The target is a four-helix bundle copper-binding protein from Idiomarina.

Target sequence: MTNAYQEYFNSQEKLKIASSLLSRKDYRAATTCLSLARDSAKQAFNEPVLAGNAIQSFTTCSILLIATHIRCRQKLQAYEFQQESVEQLTSWLSQARTQPLEELCRYCYQLLITGCQHSRCLGHCMQQLEESGYAHEQT

Starting binder sequence: MKFFKKQIKIFEKFNKRFKKETKKTHGLSDDFYKELDDDFEDDFSLMDIAEDIFEDFEKEKKDDKDDK

This is the structural model for those sequences.
Amino acid sequence: MTNAYQEYFNSQEKLKIASSLLSRKDYRAATTCLSLARDSAKQAFNEPVLAGNAIQSFTTCSILLIATHIRCRQKLQAYEFQQESVEQLTSWLSQARTQPLEELCRYCYQLLITGCQHSRCLGHCMQQLEESGYAHEQT
Amino acid sequence: MKFFKKQIKIFEKFNKRFKKETKKTHGLSDDFYKELDDDFEDDFSLMDIAEDIFEDFEKEKKDDKDDK
């Protein structure tokens, strides 16, 4: 049984560790830590009090994972995280019961998708991954 | 100025409205909500690290002699 508050706490602990690992450029260890934090943040959404923080933390983890995987030349893994993150945010957007939560979720969705277009590196890599993988998924 | 710094005001606005509503229905302490706000800001600041990583990747890609 999952306790949403325990999951939220776990995600914050993992993010603090990942921050330290990223500052030392230990991308392999940071990837593991960020994946765990992302999973825990996903579970924390189930608690209304935590949902806003969970969405923001999930998005932060997703962007960091995409960046670290691209930095490590793991394009397919970066694409998978981007694809999964878009699907998760879309699901949360459809579930949002209050306008402030909907706006947080929509903004995070836009940040994940359109942030690529505002950053030369992120936009180039993400558009190429989306076009090749997204088209494949739809066919 | 970093792109994500411009975005934090928008997040803080929506986060504040959201927590105002949940505080009415869940009765958690003010200290806990303050902790959530601090976590929100700390987590958001980590996106700056993502920008730095993307910038390093773009520079390395241009000068790429070695595809580690």

All structures, and the outcomes drawn from comparing their interfaces, were computed rather than measured.

The first candidate, Met47His + Phe54Ile, was expected to be a weaker binder than the starting design, which remained the incumbent. In the binder's second helix, Met47 had packed against target Thr59, Thr60, Ile63 and Leu111, and Phe54 against Ala67 and Cys121. The candidate could not be placed reliably, so its contacts were unknown. A polar histidine and a shorter isoleucine may have covered this largely nonpolar surface less well.

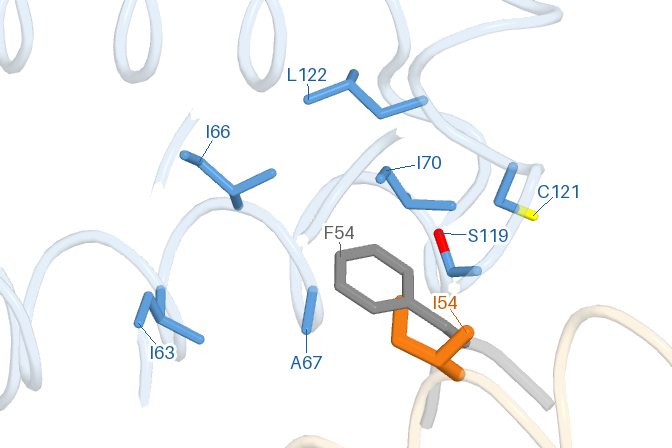
Phe54Ile near target Ile63, Ala67, Ile70 and Cys121, with the old side chain in gray, the new one in orange and target residues in blue. In every panel, a dashed line is a polar contact in that particular model; the text goes by what most predictions agree on, which may be fewer bonds.

Arg17Tyr + Ala50Thr + Ile53Phe was expected to be a much weaker binder, and no dependable complex emerged. Arg17, in the first helix, had formed a salt bridge with target Glu103, which neutral tyrosine cannot do. In the second helix, Ala50 had grazed target Ile63, Leu64 and Ala67, while Ile53 lay against Tyr27, Ala67 and Arg71. Either the lost charge or crowding by the larger side chains could have been responsible.

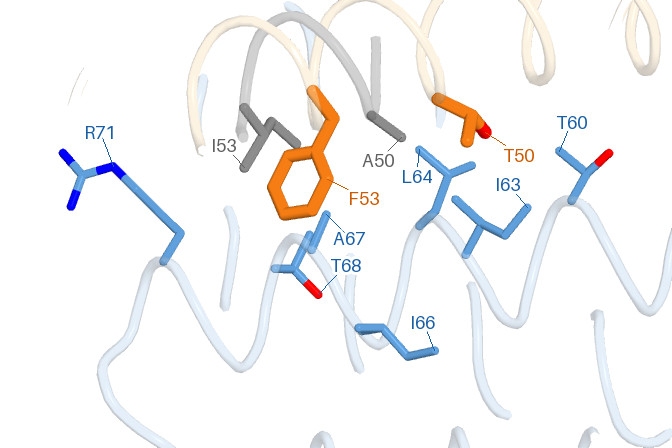
Ile53Phe + Ala50Thr, overlaid on the incumbent's pose, near target Ile63, Leu64, Ala67 and Arg71.

Asn15Tyr + His26Phe + Lys62Phe gave a candidate expected to be a stronger binder. In the first helix, Asn15 had scarcely reached target Asn53, whereas the longer tyrosine packed against it and formed a hydrogen bond; binder Lys19 lost its own bond to that residue. Phe26 kept the histidine's contacts with target Pro48 and Val49, offering this nonpolar loop a more hydrophobic ring. Position 62 made no lasting contact in either form. The changes at 15 and 26 were plausible contributors, though neither was isolated. All three substitutions were carried forward in the new incumbent.

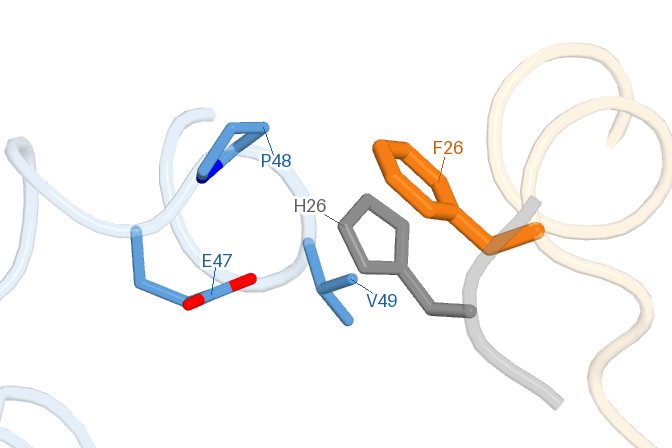
His26Phe beside target Glu47, Pro48 and Val49.

With Leu36Glu + Asp63Tyr, the candidate was expected to bind about as well as the incumbent, which was kept. Leu36, in the second helix, had packed against target Tyr8, Leu50 and Asn53 and made a backbone hydrogen bond with Asn53. Glutamate still packed against Tyr8 and Asn53 but lost the rest, while position 63 stayed clear of the target. A new hydrogen bond from binder Tyr33 to the backbone of target Val49 may have compensated.

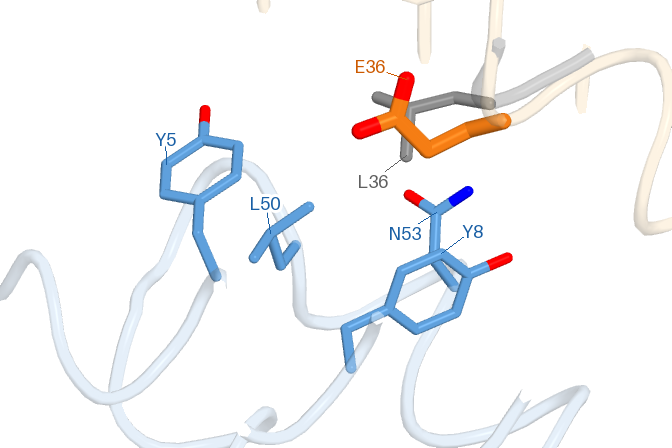
Leu36Glu among target Tyr5, Tyr8, Leu50 and Asn53.

Phe54His + Asp64Ser was expected to make a far weaker binder, with no trustworthy placement on the target. In the incumbent, Phe54 lay against target Ile66, Ala67, Ile70 and Ser119, whereas Asp64 had no stable partner. Suspicion therefore fell on position 54, where histidine kept a ring but brought polar nitrogens to a mostly hydrophobic patch.

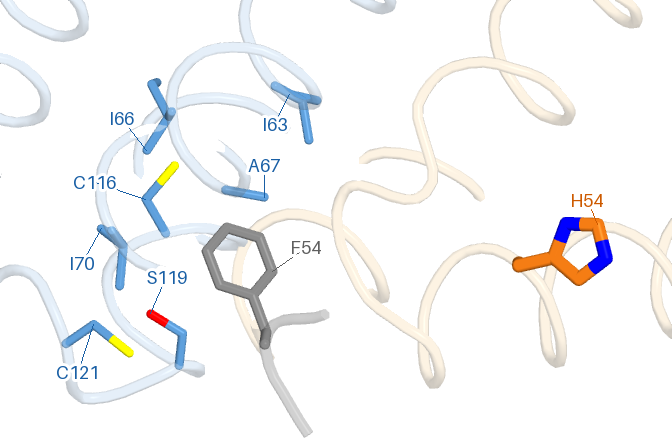
Phe54His, overlaid on the incumbent's pose, near target Ile66, Ala67, Ile70 and Ser119.

Phe18Tyr + Glu21His left the expected binding essentially unchanged and was not adopted. Phe18, in the first helix, had packed against target Ala51, Gly52, Leu101 and Leu104. Tyrosine exchanged the Ala51 contact for Pro100 and formed hydrogen bonds to the backbone of Val49 and Gly52. His21 rested on target Pro100, as the glutamate had. The new bonds may only have repaid the cost of stripping water from the hydroxyl group.

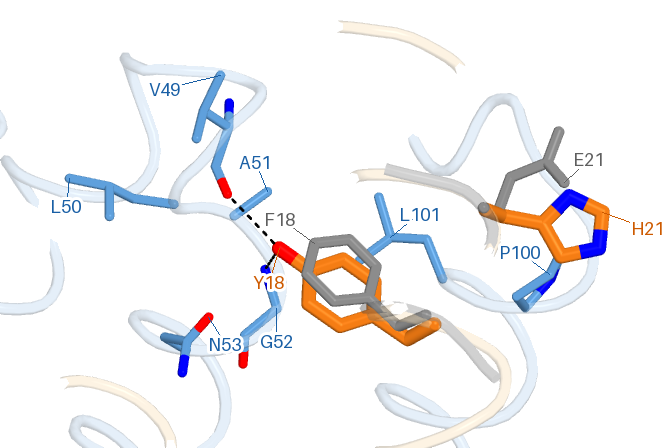
Phe18Tyr + Glu21His near target Val49, Gly52, Pro100 and Leu101.

Arg17Lys + Asp64Glu was likewise expected to be neither stronger nor weaker, and the incumbent stood. Lysine preserved the positive charge and the salt bridge to target Glu103. Near the binder's C-terminus, the longer Glu64 reached target Arg73, but the bridge between binder Asp39 and target Lys16 disappeared. Exposed charge pairs compete with water, which may explain why trading them mattered little.

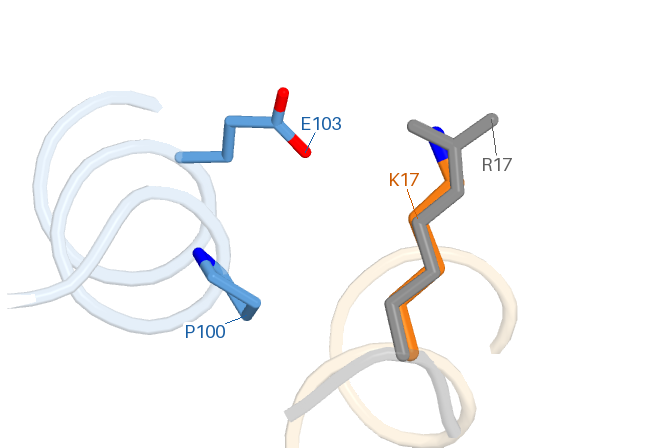
Arg17Lys beside target Pro100 and Glu103.

A weaker binder was expected from Glu21His + Thr22Met + Asp42Ala. The binder shifted on the target: position 21 left Pro100 to pack against Val49 and hydrogen-bond to Tyr5, and position 22 left Val49 for Tyr5 and Phe9. Ala42 lost the aspartate's faint contact with target Lys16, and binder Tyr15 no longer bonded to target Asn53. Since His21 had earlier been accommodated on Pro100, the long methionine was a plausible, though unproven, cause of the shift.

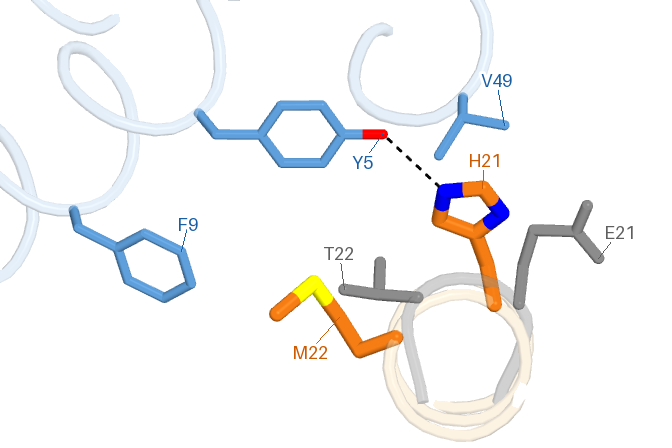
Glu21His + Thr22Met near target Tyr5, Phe9 and Val49, with the old binder overlaid on the new pose.

The candidate Phe11Trp + Phe54Asn was expected to be a much weaker binder and found no convincing pose. Phe11, in the first helix, had been surrounded by target Gln56, Leu104, Tyr107, Cys108 and Leu111, perhaps leaving no room for tryptophan. Small, polar asparagine was also an unlikely substitute for Phe54 against target Ile66, Ala67 and Ile70. Either substitution could have sufficed.

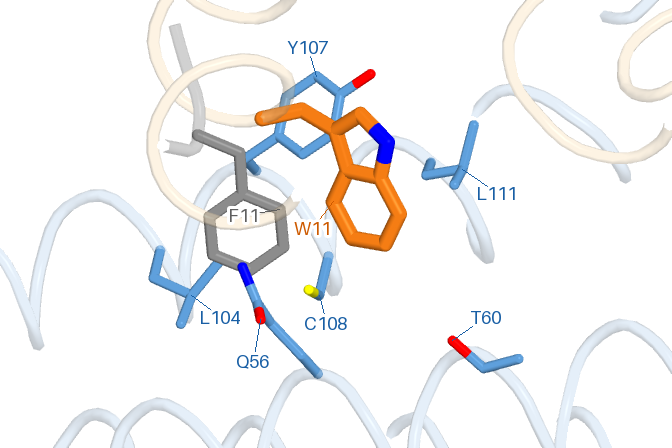
Phe11Trp among target Gln56, Leu104, Tyr107, Cys108 and Leu111.

For Phe11Trp + Ile53Glu, too, the expectation was a far weaker binder, again without a reliable complex. Ile53 had packed against target Ala67 and Arg71. Glutamate might in principle pair with that arginine, but it offers less nonpolar surface. The repeated loss with Trp11 was consistent with crowding there, although each time another interface residue had also changed.

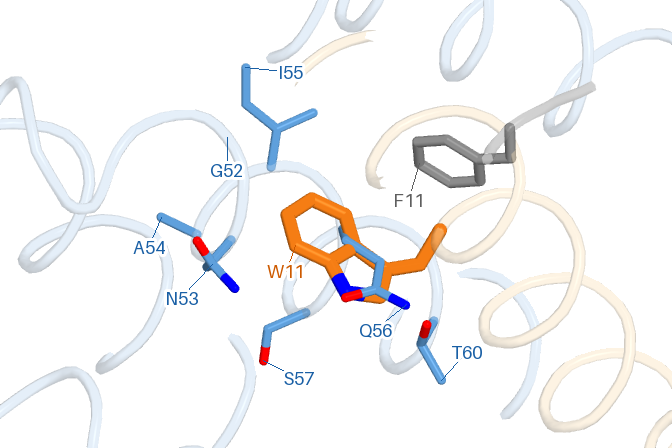
Phe11Trp, overlaid on the incumbent's pose, near target Asn53, Gln56, Ser57 and Thr60.

Tyr15Phe + Asp43Glu + Phe44Met was expected to be a weaker binder. Phe15 still packed against target Asn53 but, lacking the hydroxyl, lost the hydrogen bond. In the second helix, Glu43 kept the aspartate's bond to target Gln12 and reached further, bonding to Ser57 and Thr60 and packing against Leu15. Met44 touched target Gln56, as phenylalanine had. The added polar contacts apparently did not make up for the missing hydroxyl, the loss of the ring at 44, or both.

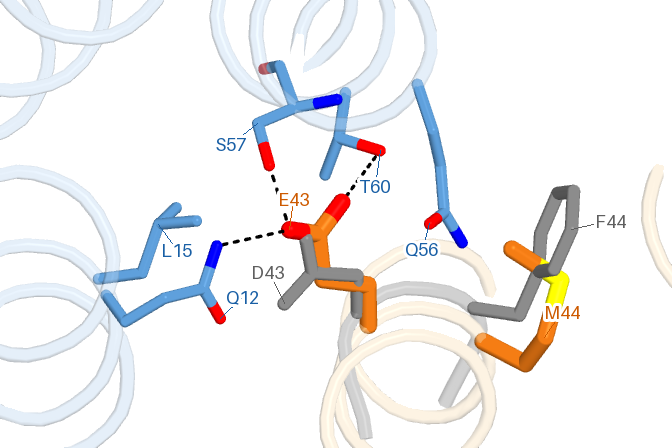
Asp43Glu + Phe44Met near target Gln12, Leu15, Gln56, Ser57 and Thr60.

Gln7Thr + Ile53Pro + Glu58Tyr produced a candidate expected to be a much weaker binder, whose position on the target was unresolved. Gln7, in the first helix, had hydrogen-bonded to target Tyr107 and packed against it and Leu111; branched threonine may have fitted poorly. Glu58 had only brushed target Ser119 and Arg120. Proline was a particular suspect, since it cannot donate a backbone hydrogen bond and could have bent the second helix where it met target Ala67 and Arg71.

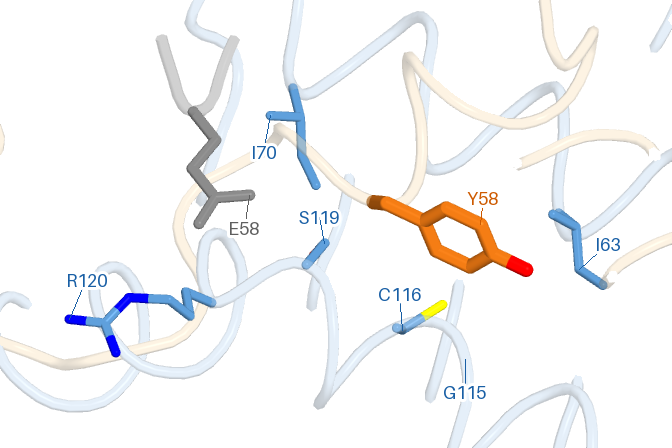
Glu58Tyr, overlaid on the incumbent's pose, near target Cys116, Ser119 and Arg120.

Gln7Asn + Phe18Trp was expected to be about as strong a binder as the incumbent, and was set aside. Asparagine kept an amide group and preserved glutamine's contacts with target Tyr107 and Leu111. The larger ring of Trp18 spread onto target Val49, Leu50 and Pro100 and retained Ala51, Gly52 and Leu101, but lost Leu104. Broader coverage brought no net benefit in this pairing.

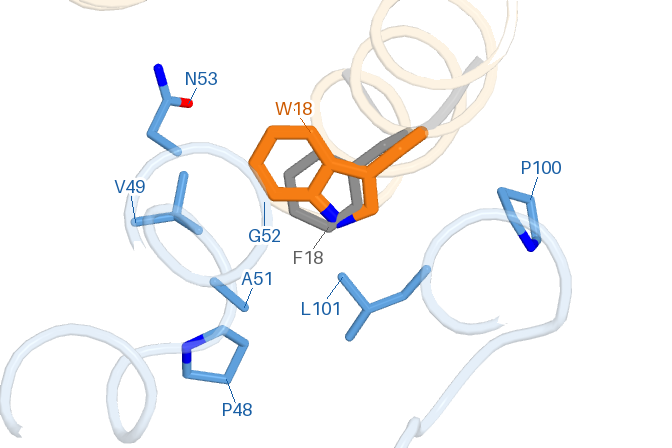
Phe18Trp near target Val49, Ala51, Gly52, Pro100 and Leu101.

No appreciable change in binding was expected from Asp67Asn + Lys68Gln, so the incumbent was retained. Both positions lay in the binder's C-terminal tail and made no persistent target contact before or after, which probably explains why removing their charges had so little effect.

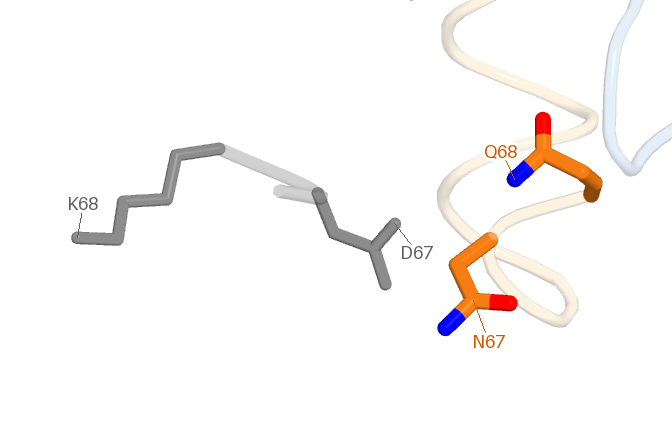
Asp67Asn + Lys68Gln, with the old binder overlaid on the new pose and no target residue close enough to be drawn.

Phe4Met + Asp43Glu was expected to roughly match the incumbent and did not replace it. Near the binder's N-terminus, Phe4 had packed against target Ile63, Leu111 and Gly115, whereas methionine only grazed Gly115. Glu43 again bonded to target Ser57 and Thr60, this time losing Gln12. The effects may have cancelled, or both may have been small. Glutamate was evidently tolerable here, pointing to positions 15 or 44 in the earlier loss that included it.

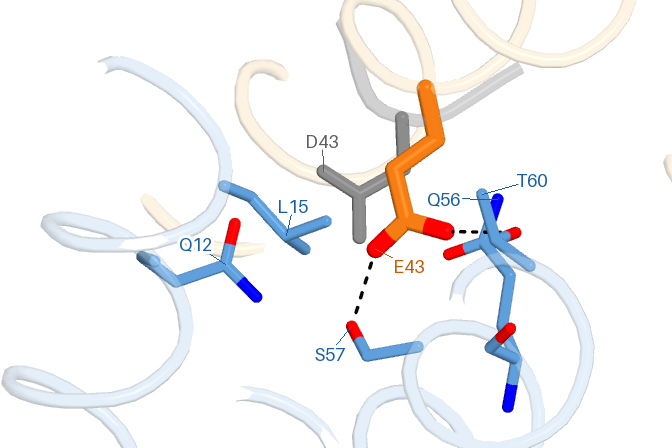
Asp43Glu near target Gln12, Leu15, Gln56, Ser57 and Thr60.

Arg17Lys + Phe18Trp was expected to be a much stronger binder. Lys17 kept the salt bridge to target Glu103 and added packing against Pro100. Trp18 covered the target from Val49 through Asn53, together with Pro100, Leu101 and, this time, Leu104. Elsewhere, binder Tyr33 gained a hydrogen bond to the backbone of target Val49, and binder Asp43 bonded to target Gln56 and Thr60, although binder Phe4 and Phe11 lost touch with target Leu111. Each substitution had appeared before, with a different partner, without a gain. The neighbors may have worked together, or their earlier partners may have masked a benefit. Both were carried forward.

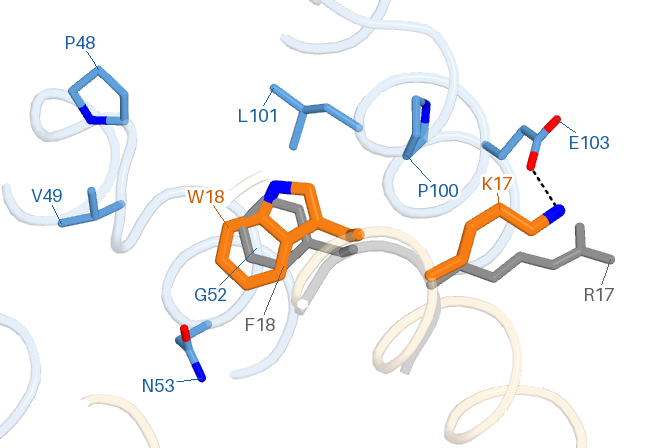
Phe18Trp + Arg17Lys near target Val49, Gly52, Asn53, Pro100, Leu101 and Glu103.

This candidate was the best overall, expected to be a far stronger binder than the starting design, from which it differed by Asn15Tyr + Arg17Lys + Phe18Trp + His26Phe + Lys62Phe.

Final binder sequence: MKFFKKQIKIFEKFYKKWKKETKKTFGLSDDFYKELDDDFEDDFSLMDIAEDIFEDFEKEKFDDKDDK

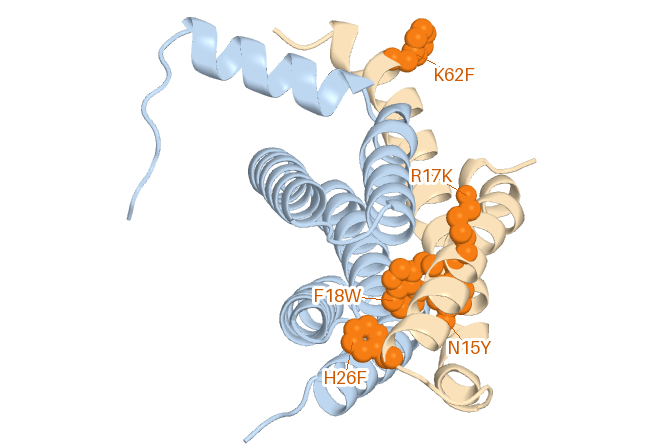
The final complex, with the target in pale blue, the binder in pale orange and side chains that differ from the start as orange spheres.

The predictions favored a binder that laid large hydrophobic side chains along the target from both helices. In the first helix, they favored tryptophan at 18, between the target's Val49 loop and Pro100, Leu101 and Leu104, paired with lysine at 17 facing target Glu103. Phenylalanine suited position 11 against target Leu104 and Tyr107, and position 26 against Pro48 and Val49. Hydrogen bonds came from an amide at 7 to target Tyr107 and a tyrosine at 15 to target Asn53. In the second helix, the favored designs kept Met47, a small Ala50, Ile53 and Phe54 over target Ile63, Leu64, Ala67 and Ile70, with an acidic residue at 43 facing target Gln12 and Thr60.

The predictions disfavored candidates with a smaller or polar residue at 54, a replacement for Ile53, histidine at 47, tryptophan at 11 or methionine at 22, although each was tested only alongside other substitutions. Changes in the binder's tail, and added hydrogen bonds or salt bridges, did not reliably improve the predicted binding.